Mutations in a minibinder against a Lactococcus GIY-YIG nuclease family protein

The target is a GIY-YIG nuclease family protein from Lactococcus.

Target sequence: MTNYEIIQNRMATLSSLLDMLSSKTFTKFNGLKPVMLPDKMRGVYVIYDIKSDPSDPKILYVGRTNNLRSRIYNNHLMGNESTARLKKHLTISPAYLTISDMALAKKFLIEKCAFKFISFPNAPRNAALAEFGLTSILQPEFLDLKPNEI

Starting binder sequence: MSDQEEFEKKYDELMKRLEEVGRLGQGRKELEKVAYEIFTVIADYEQLLIKNNPGKPPEEQKKFLNEKVDEFLKKLVKVDEKLKKLQ

Backbone model:
């Protein structure tokens, strides 16, 4: 197999991930119970604003975790400034002036946002590559950049 | 309806049932065991779809995928019967 064919196969794999995300039903933060998320399951997830413009869901955040339940429920929804990275981003973003604290950020997640995820059991390398590829293509509004990269 | 569409429909039914049963009580061991089985079937299904990126032909690959998806659908139905007993 040539180098060109290998790259084409990798692009097709990324296309399949995008198709899978497109076809999945959104899971809202409103009414979310922990049992609706796999515990101790590695995966990649995407968080969307689906209510501000219902015709055009905005992609806010792409993440990877070794525990989908812990990351999405305990950290993103229920967490504080150190564990709820998207809520923190919202509180300091000039694009979201009305979200001035973590409580308002949580309210925004509950009222306006939803997510999708894809599981990668026992596949940490593939999960990482999927996160990087999806992040590159989806271009979420928020990225966890290190201070020396700003 | 394709086997993939039927799987997705059954998945949506299961997620709604998980929400209902979970509202009655979080942390129940039997509920968590059933939830684990459900998400394991779903994870394996998703990995199958990713690995078997549908190339333009081949009918053999399409037949293989349909047979595997039907296998996963049968597993999901069995686990849903366990979930129904917890309602």
């Amino acid at each position: 197999m040539t180098n060109y064919e290998i790259i084409q196969n990798r692009m097709a794999t990324l296309s399949s991930l995008l198709d899978m995300l497109s076809s999945k039903t959104f899971t809202k933060f409103n009414g979310l119970k922990p049992v609706m998320l796999p515990d101790k399951m590695r995966g990649v997830y995407v968080i969307y604003d689906i209510k501000s413009d219902p015709s055009d869901p905005k992609i806010l955040y792409v993440g990877r975790t070794n525990n989908l339940r812990s990351r999405i429920y305990n950290n993103h929804l229920m967490g504080n400034e150190s564990t709820a990275r998207l809520k923190k981003h919202l509180t300091i973003s000039p694009a979201y002036l009305t979200i001035s604290d973590m409580a308002l950020a949580k309210k925004f997640l509950i009222e306006k946002c939803a997510f999708k995820f894809i599981s990668f059991p026992n596949a940490p390398r593939n999960a990482a590559l999927a996160e990087f590829g999806l992040t590159s293509i989806l271009q979420p509004e928020f990225l966890d950049l290190k201070p020396n990269e700003i | 309806m394709s086997d993939q569409e039927e799987f997705e429909k059954k998945y949506d039914e299961l997620m709604k049932r998980l929400e209902e049963v979970g509202r009655l009580g979080q942390g129940r061991k039997e509920l968590e065991k059933v939830a684990y089985e459900i998400f394991t079937v779903i994870a394996d299904y998703e990995q199958l779809l990713i690995k078997n990126n549908p190339g333009k032909p081949p009918e053999e690959q399409k037949k293989f995928l349909n047979e595997k998806v039907d296998e996963f659908l049968k597993k999901l139905v069995k686990v849903d019967e366990k979930l129904k007993k917890l309602q």

All structures and changes in binding described here are computed, and none is confirmed by measurement.

Step 1 takes the starting binder as the template and introduces p.Phe39Tyr in helix 2, where the phenylalanine rests against target Met36, Leu37 and Pro38. With this mutation, the binder is predicted to hold the target less firmly. Tyrosine keeps those contacts and adds hydrogen bonds to the backbone of target Val35, Met36 and Leu37. These bonds may not repay the cost of stripping water from the hydroxyl.

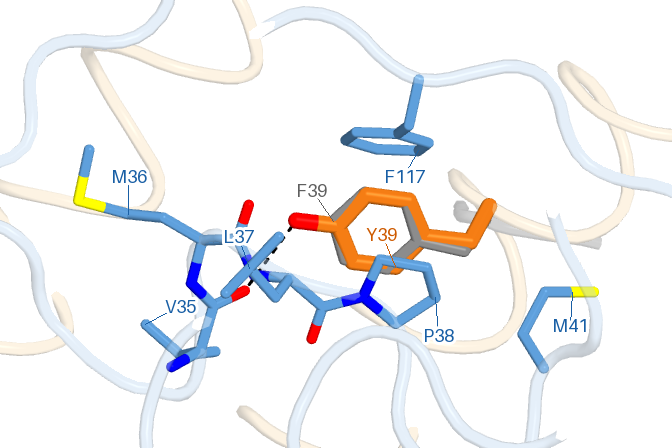
Binder p.Phe39Tyr beside target Val35 to Pro38, with the old side chain gray, the new one orange and target residues blue. In every panel, a dashed line is a polar contact in that particular model; some don't hold up in repeat predictions, and the text doesn't count them.

Step 2 makes p.Glu46Leu in helix 2. The glutamate lies against target Met20 and Ile118, forms a salt bridge with Lys24 and hydrogen-bonds to the Ser119 backbone. Following the mutation, the binder is expected to bind far less tightly. No reliable pose emerges, probably because leucine can supply neither polar interaction.

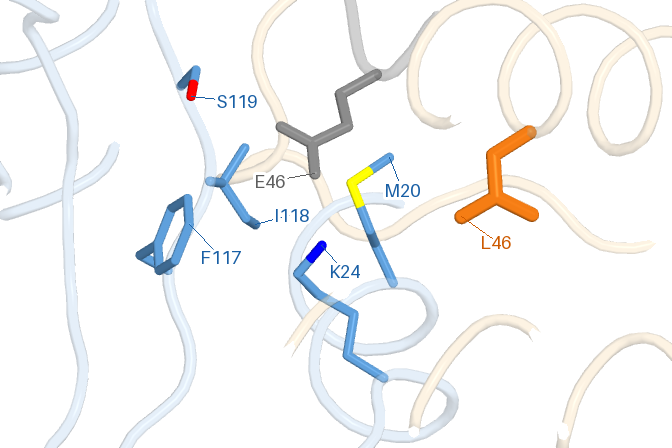
Binder p.Glu46Leu laid onto the template's pose, near target Met20, Lys24, Ile118 and Ser119.

Step 3, p.Phe39Met, replaces the ring that covers target Met36 to Pro38. The modelled complex is likely much looser than the template's, and the binder's placement becomes uncertain. Methionine is hydrophobic but flexible, which suggests that this patch needs the flat, rigid face of a ring.

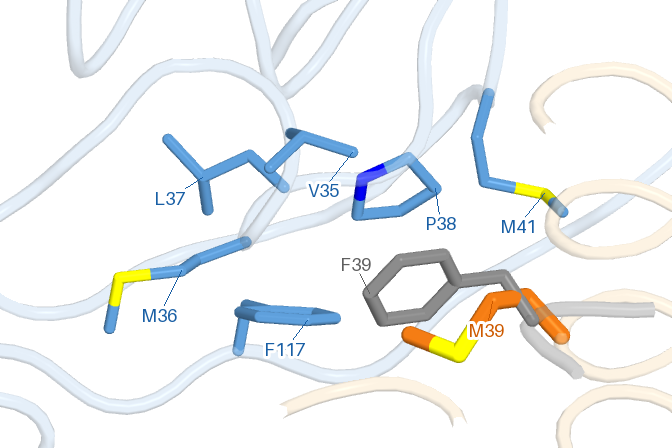
Binder p.Phe39Met with target Met36, Leu37 and Pro38.

In step 4, p.Glu46Tyr exchanges the carboxylate facing target Lys24 and Ser119 for a phenol. The mutation greatly weakens predicted affinity and leaves no dependable pose. Tyrosine can form hydrogen bonds, but it is bulky and uncharged, so it presumably cannot stand in for the salt bridge.

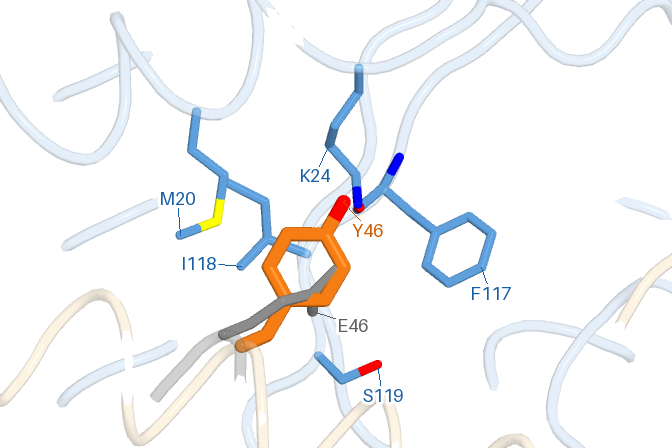
Binder p.Glu46Tyr superposed on the template's pose, near target Met20, Lys24 and Ser119.

Step 5 introduces p.Gln47Met in helix 2, where glutamine hydrogen-bonds to the backbone of target Ser119 and leans on Phe120. Where this mutation is made, computed affinity falls steeply. Methionine still touches Phe120, but the hydrogen bond is gone. Binder Leu18 gains target Val35, while binder Ala43 and Glu46 lose target Met41 and Ile118, respectively. The amide appears to hold this part of the helix in position.

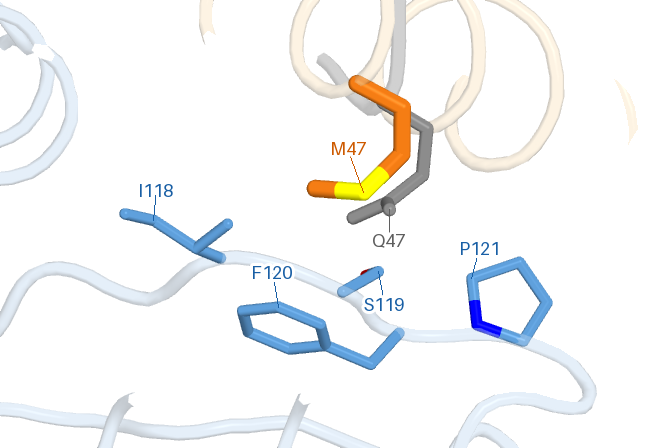
Binder p.Gln47Met with target Ile118, Ser119, Phe120 and Pro121.

Step 6 evaluates p.Phe39Asn, again removing the ring from target Met36, Leu37 and Pro38. This binder is predicted to bind much more weakly than the template. Asparagine reaches only Pro38, and the pose shifts. Binder Pro54 meets target Ala12, but binder Glu19, Leu31 and Glu46 part from target Met36, Val35 and Ile118, respectively. A small polar side chain probably leaves too much of the patch uncovered.

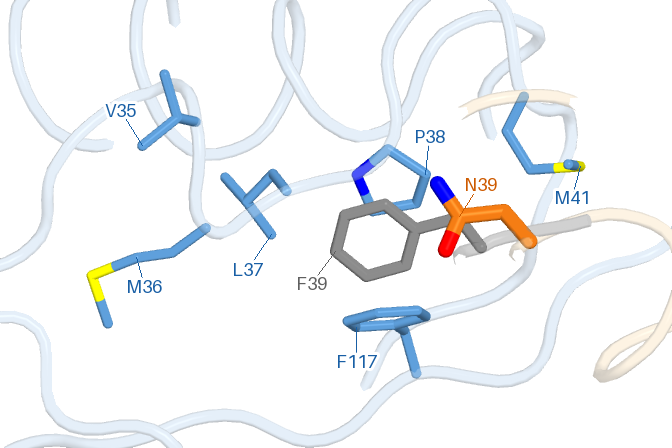
Binder p.Phe39Asn with target Val35 to Pro38 and Met41.

Step 7, p.Gln47Asn, shortens the side chain that contacts target Ser119 and Phe120. With it, the modelled binder holds the target less firmly. Asparagine retains both interactions, and binder Tyr36 and Phe39 gain target Met41. However, binder Ala43 loses Met41, and binder Glu46 loses both target Ile118 and its bond to Ser119. The shorter amide may reach its partner only at its neighbours' expense.

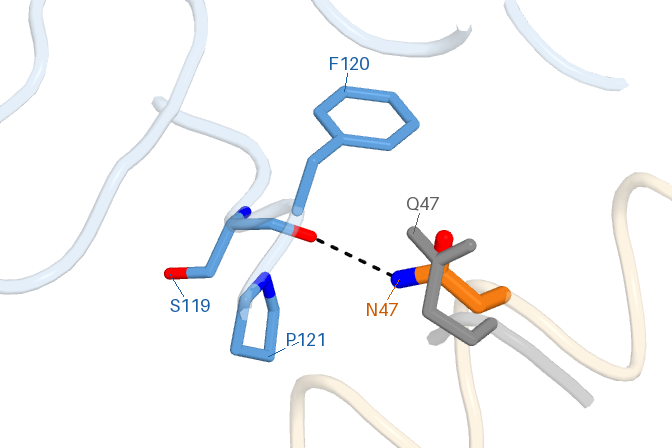
Binder p.Gln47Asn with target Ser119, Phe120 and Pro121.

Step 8 makes p.Glu32Gln in helix 2, at the salt bridge to target Arg69. Following this mutation, the binder is expected to bind about as tightly as the template, which is retained. Glutamine hydrogen-bonds to Arg69, while binder Gln26 settles against target Pro34 and Val35 and bonds to the latter's backbone. The charge seems dispensable, although those added contacts may offset its loss.

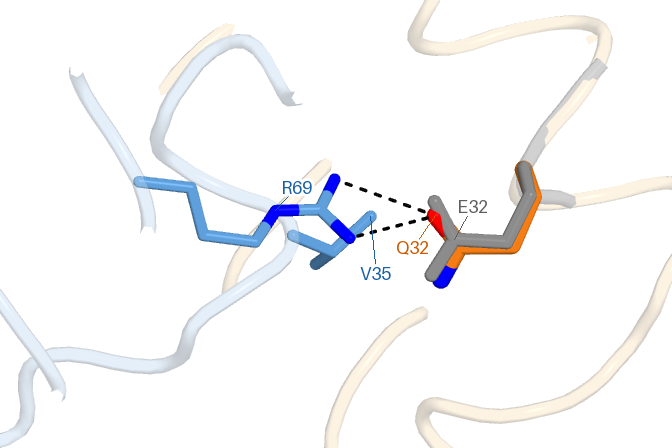
Binder p.Glu32Gln with target Val35 and Arg69.

In step 9, p.Ile50Leu alters a helix 2 residue nestled against target Leu17, Met20 and Phe120. The predicted complex is likely no different in strength, and the mutation is not carried forward. Leucine keeps these partners and also touches target Ser16. This hydrophobic site apparently accepts either branching pattern.

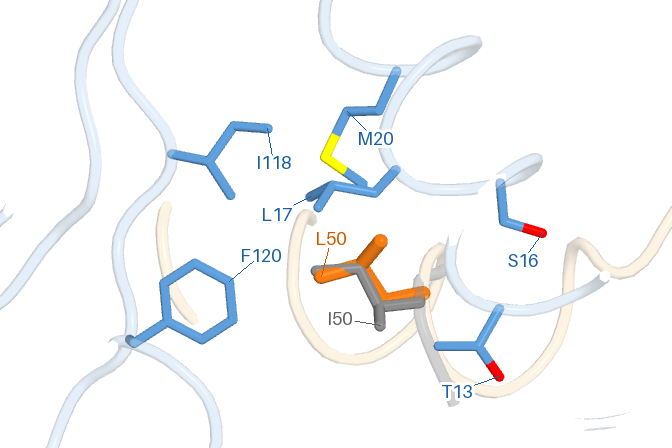
Binder p.Ile50Leu with target Ser16, Leu17, Met20 and Phe120.

Step 10 introduces p.Asp12Pro in helix 1, where aspartate only grazes target Thr25. The mutation weakens predicted affinity. Proline makes no lasting target contact, binder Ala43 loses target Met41, and binder Glu46 loses target Ile118 and Ser119. Since proline lacks the backbone hydrogen that a helix needs, a distortion of helix 1 may be spreading to helix 2.

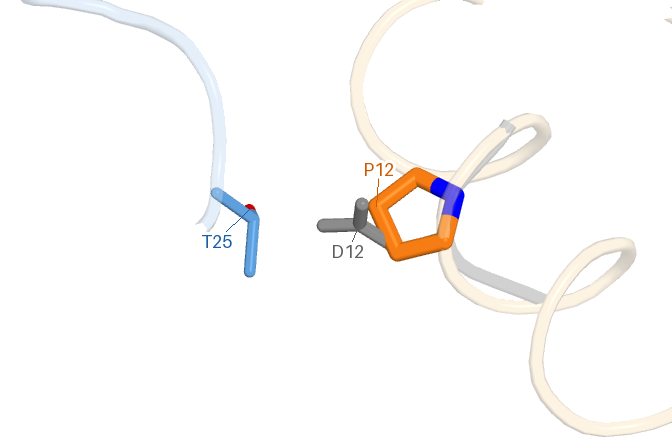
Binder p.Asp12Pro with target Thr25.

Step 11, p.Glu46Thr, replaces the glutamate that spans target Met20, Lys24, Ile118 and Ser119. Here computed affinity drops sharply, and the binder has no well-defined pose. Threonine is polar but short and neutral. Together with leucine and tyrosine, it suggests that the site needs a negative charge with sufficient reach.

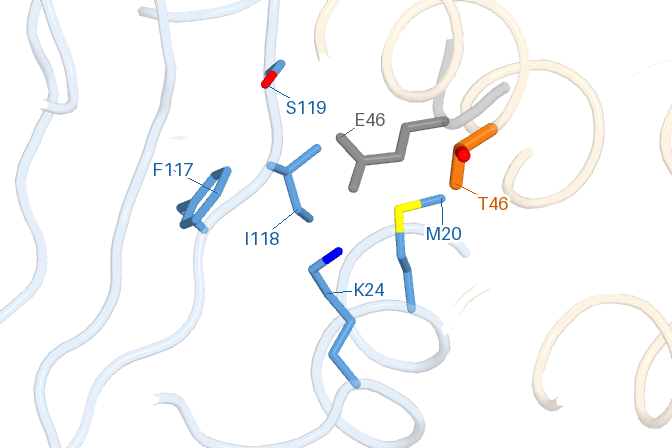
Binder p.Glu46Thr laid onto the template's pose, near target Lys24, Ile118 and Ser119.

Step 12 evaluates p.Asp3Glu, at a helix 1 position with no persistent target contact. This binder is predicted to bind about as strongly as the template, which stays. Glutamate is equally detached from the target, as one might expect of a conservative exchange outside the interface.

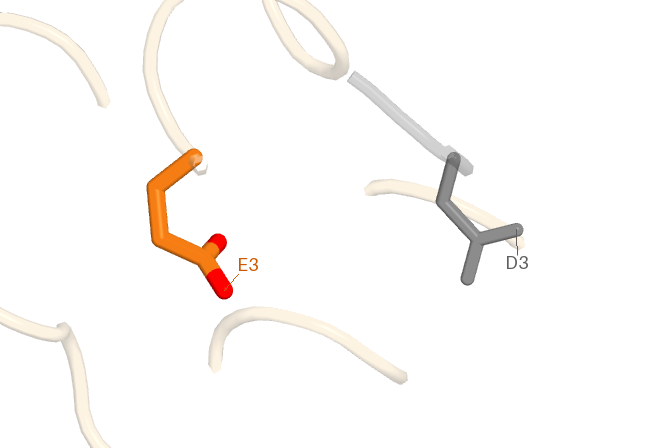
Binder p.Asp3Glu, with the old binder laid onto the new pose and no target residue close enough to draw.

Step 13 makes p.Gln26Glu in the loop after helix 1, which brushes target Lys33 and Pro34. With this mutation, the modelled binder holds the target about as firmly, and the template is unchanged. Glutamate touches the same residues just as lightly, apparently too loosely for its charge to profit from the lysine.

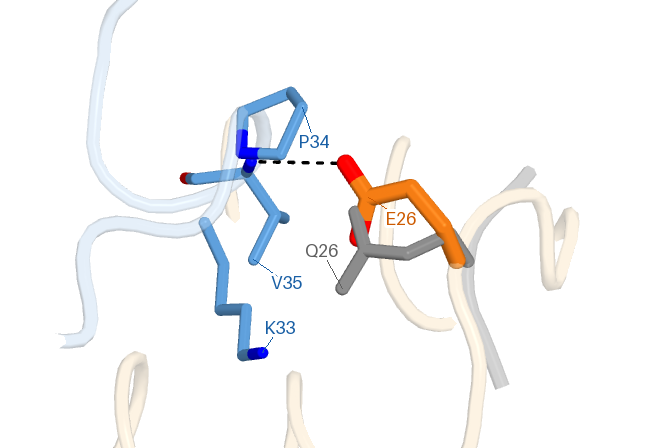
Binder p.Gln26Glu with target Lys33, Pro34 and Val35.

In step 14, p.Gln47Phe puts a ring in place of the amide that meets target Ser119 and Phe120. Following the mutation, the binder is expected to bind far less tightly, and no credible pose is found. Phenylalanine cannot make the backbone hydrogen bond and may also crowd the site.

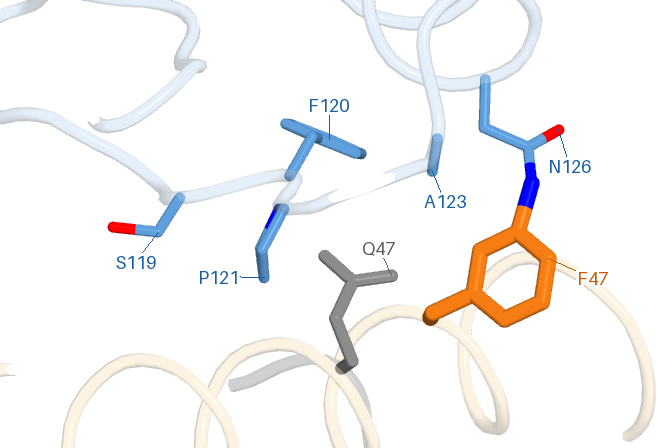
Binder p.Gln47Phe with target Ser119, Phe120 and Pro121.

Step 15, p.Asp12His, changes the residue that skims target Thr25. The modelled complex is likely about as tight as the template's, so the mutation is set aside. Histidine makes fuller contact with Thr25, to no evident benefit. This tolerance suggests that proline's effect arises from the backbone rather than from the loss of aspartate.

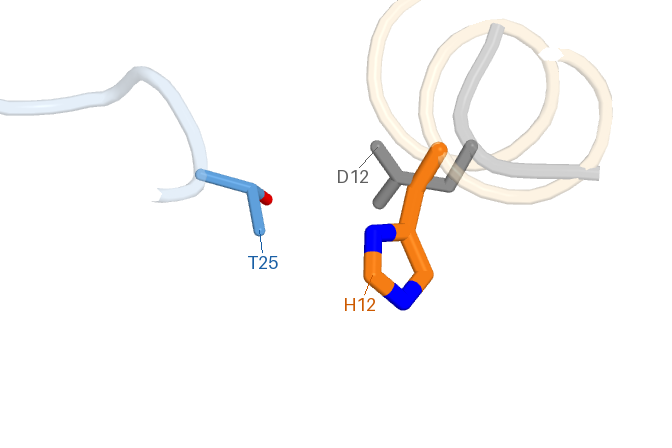
Binder p.Asp12His with target Thr25.

Step 16 introduces p.Tyr36Asp in helix 2, where tyrosine has no stable contact with the target. The mutation improves predicted affinity, and this variant becomes the template. Aspartate also stays clear of the target, although binder Leu18 now rests on target Val35. That contact also appears with p.Gln47Met, so the contacts alone do not explain the gain.

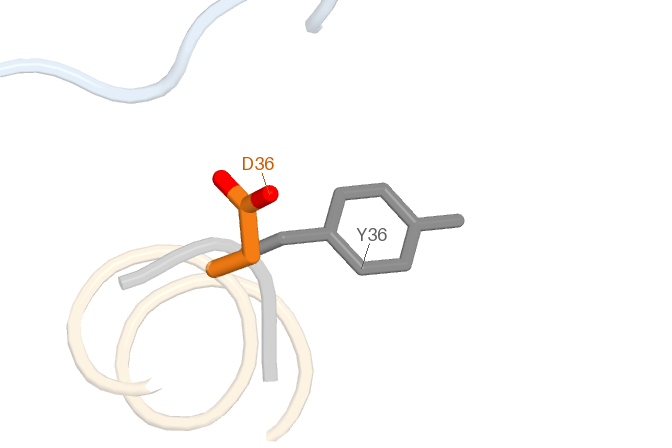
Binder p.Tyr36Asp, with no target residue near enough to draw.

Step 17 adds p.Gly27Asp to the new template, at a position in the loop after helix 1 that makes no sustained target contact. Where this mutation is made, computed affinity climbs, and the double mutant becomes the template. Aspartate does not engage the target, but the pose shifts. The backbone of binder Ile50 now hydrogen-bonds to target Ser16, and that of binder Gly55 to target Ser15 and the Ser16 backbone. Binder Asp12, Met15 and Leu18 release target Thr25, Met36 and Val35, respectively. Replacing glycine may restrict the loop and favor this seating, though any such effect is indirect.

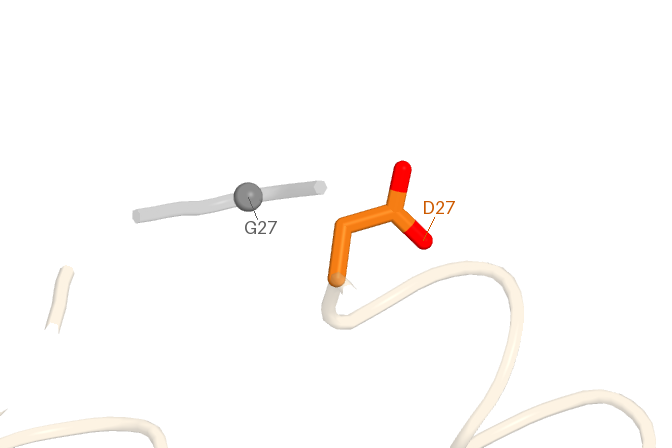
Binder p.Gly27Asp, with the old binder laid onto the new pose and no target residue within drawing range.

Step 18 evaluates p.Asp80Leu in helix 3, where aspartate lies against target Val35. This binder is predicted to bind much more weakly than the template. The pose shifts, and leucine lands on target Ser16 instead. Binder Glu32 loses its salt bridge to target Arg69, binder Glu46 leaves target Met20, and binder Ile50 loses its bond to Ser16. The added hydrophobic surface may encourage a different, poorer arrangement.

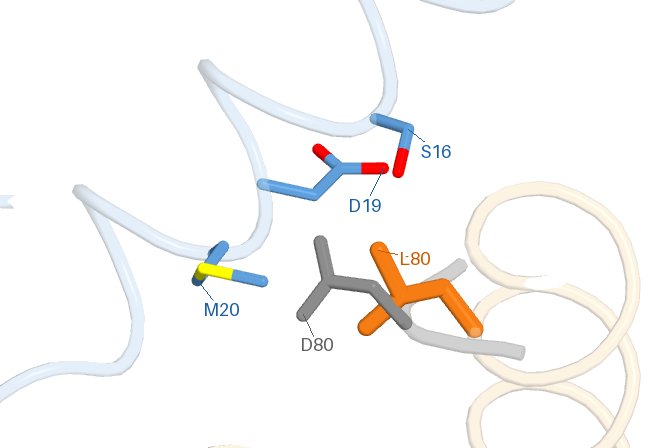
Binder p.Asp80Leu near target Ser16, Asp19 and Met20, with the old binder laid onto the new pose.

The best design is that of step 17, carrying p.Gly27Asp and p.Tyr36Asp. Its interface is modelled with confidence, and it is predicted to bind far better than the starting binder.

Final binder sequence: MSDQEEFEKKYDELMKRLEEVGRLGQDRKELEKVADEIFTVIADYEQLLIKNNPGKPPEEQKKFLNEKVDEFLKKLVKVDEKLKKLQ

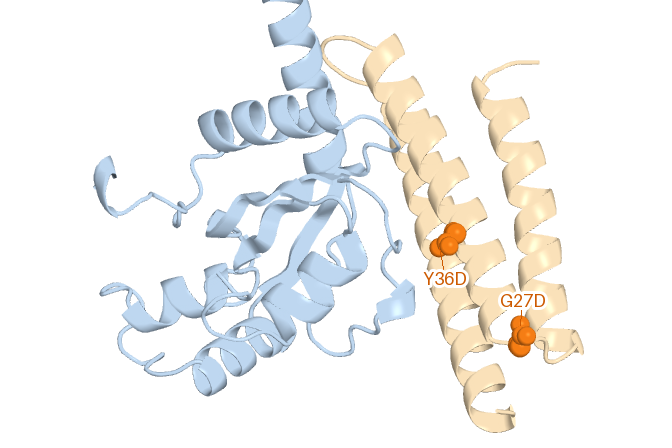
The final complex, with the target pale blue, the binder pale orange and the side chains changed by p.Gly27Asp and p.Tyr36Asp as orange spheres.

The predictions favor a binder whose helix 2 carries the interface. They call for phenylalanine at 39 over target Leu37 and Pro38, glutamate at 46 paired with target Lys24, and glutamine at 47 reaching the target Ser119 backbone. Position 50 accepts isoleucine or leucine against target Leu17 and Met20, and position 32 accepts glutamate or glutamine opposite target Arg69.

Around this core, the final model has the loop after helix 2 making backbone hydrogen bonds to target Ala12, Ser15 and Ser16. In helix 3, binder Lys62 and Glu81 pair with target Asp19 and Lys33, respectively, while binder Leu73, Leu76 and Val77 cover target Val35 and Met36, although none of these residues is tested by mutation. Aspartate is favored at binder positions 27 and 36, seemingly through indirect effects. The predictions argue against proline at 12, leucine at 80, and any of the tested departures at 39, 46 or 47, even those that add hydrogen bonds or hydrophobic surface.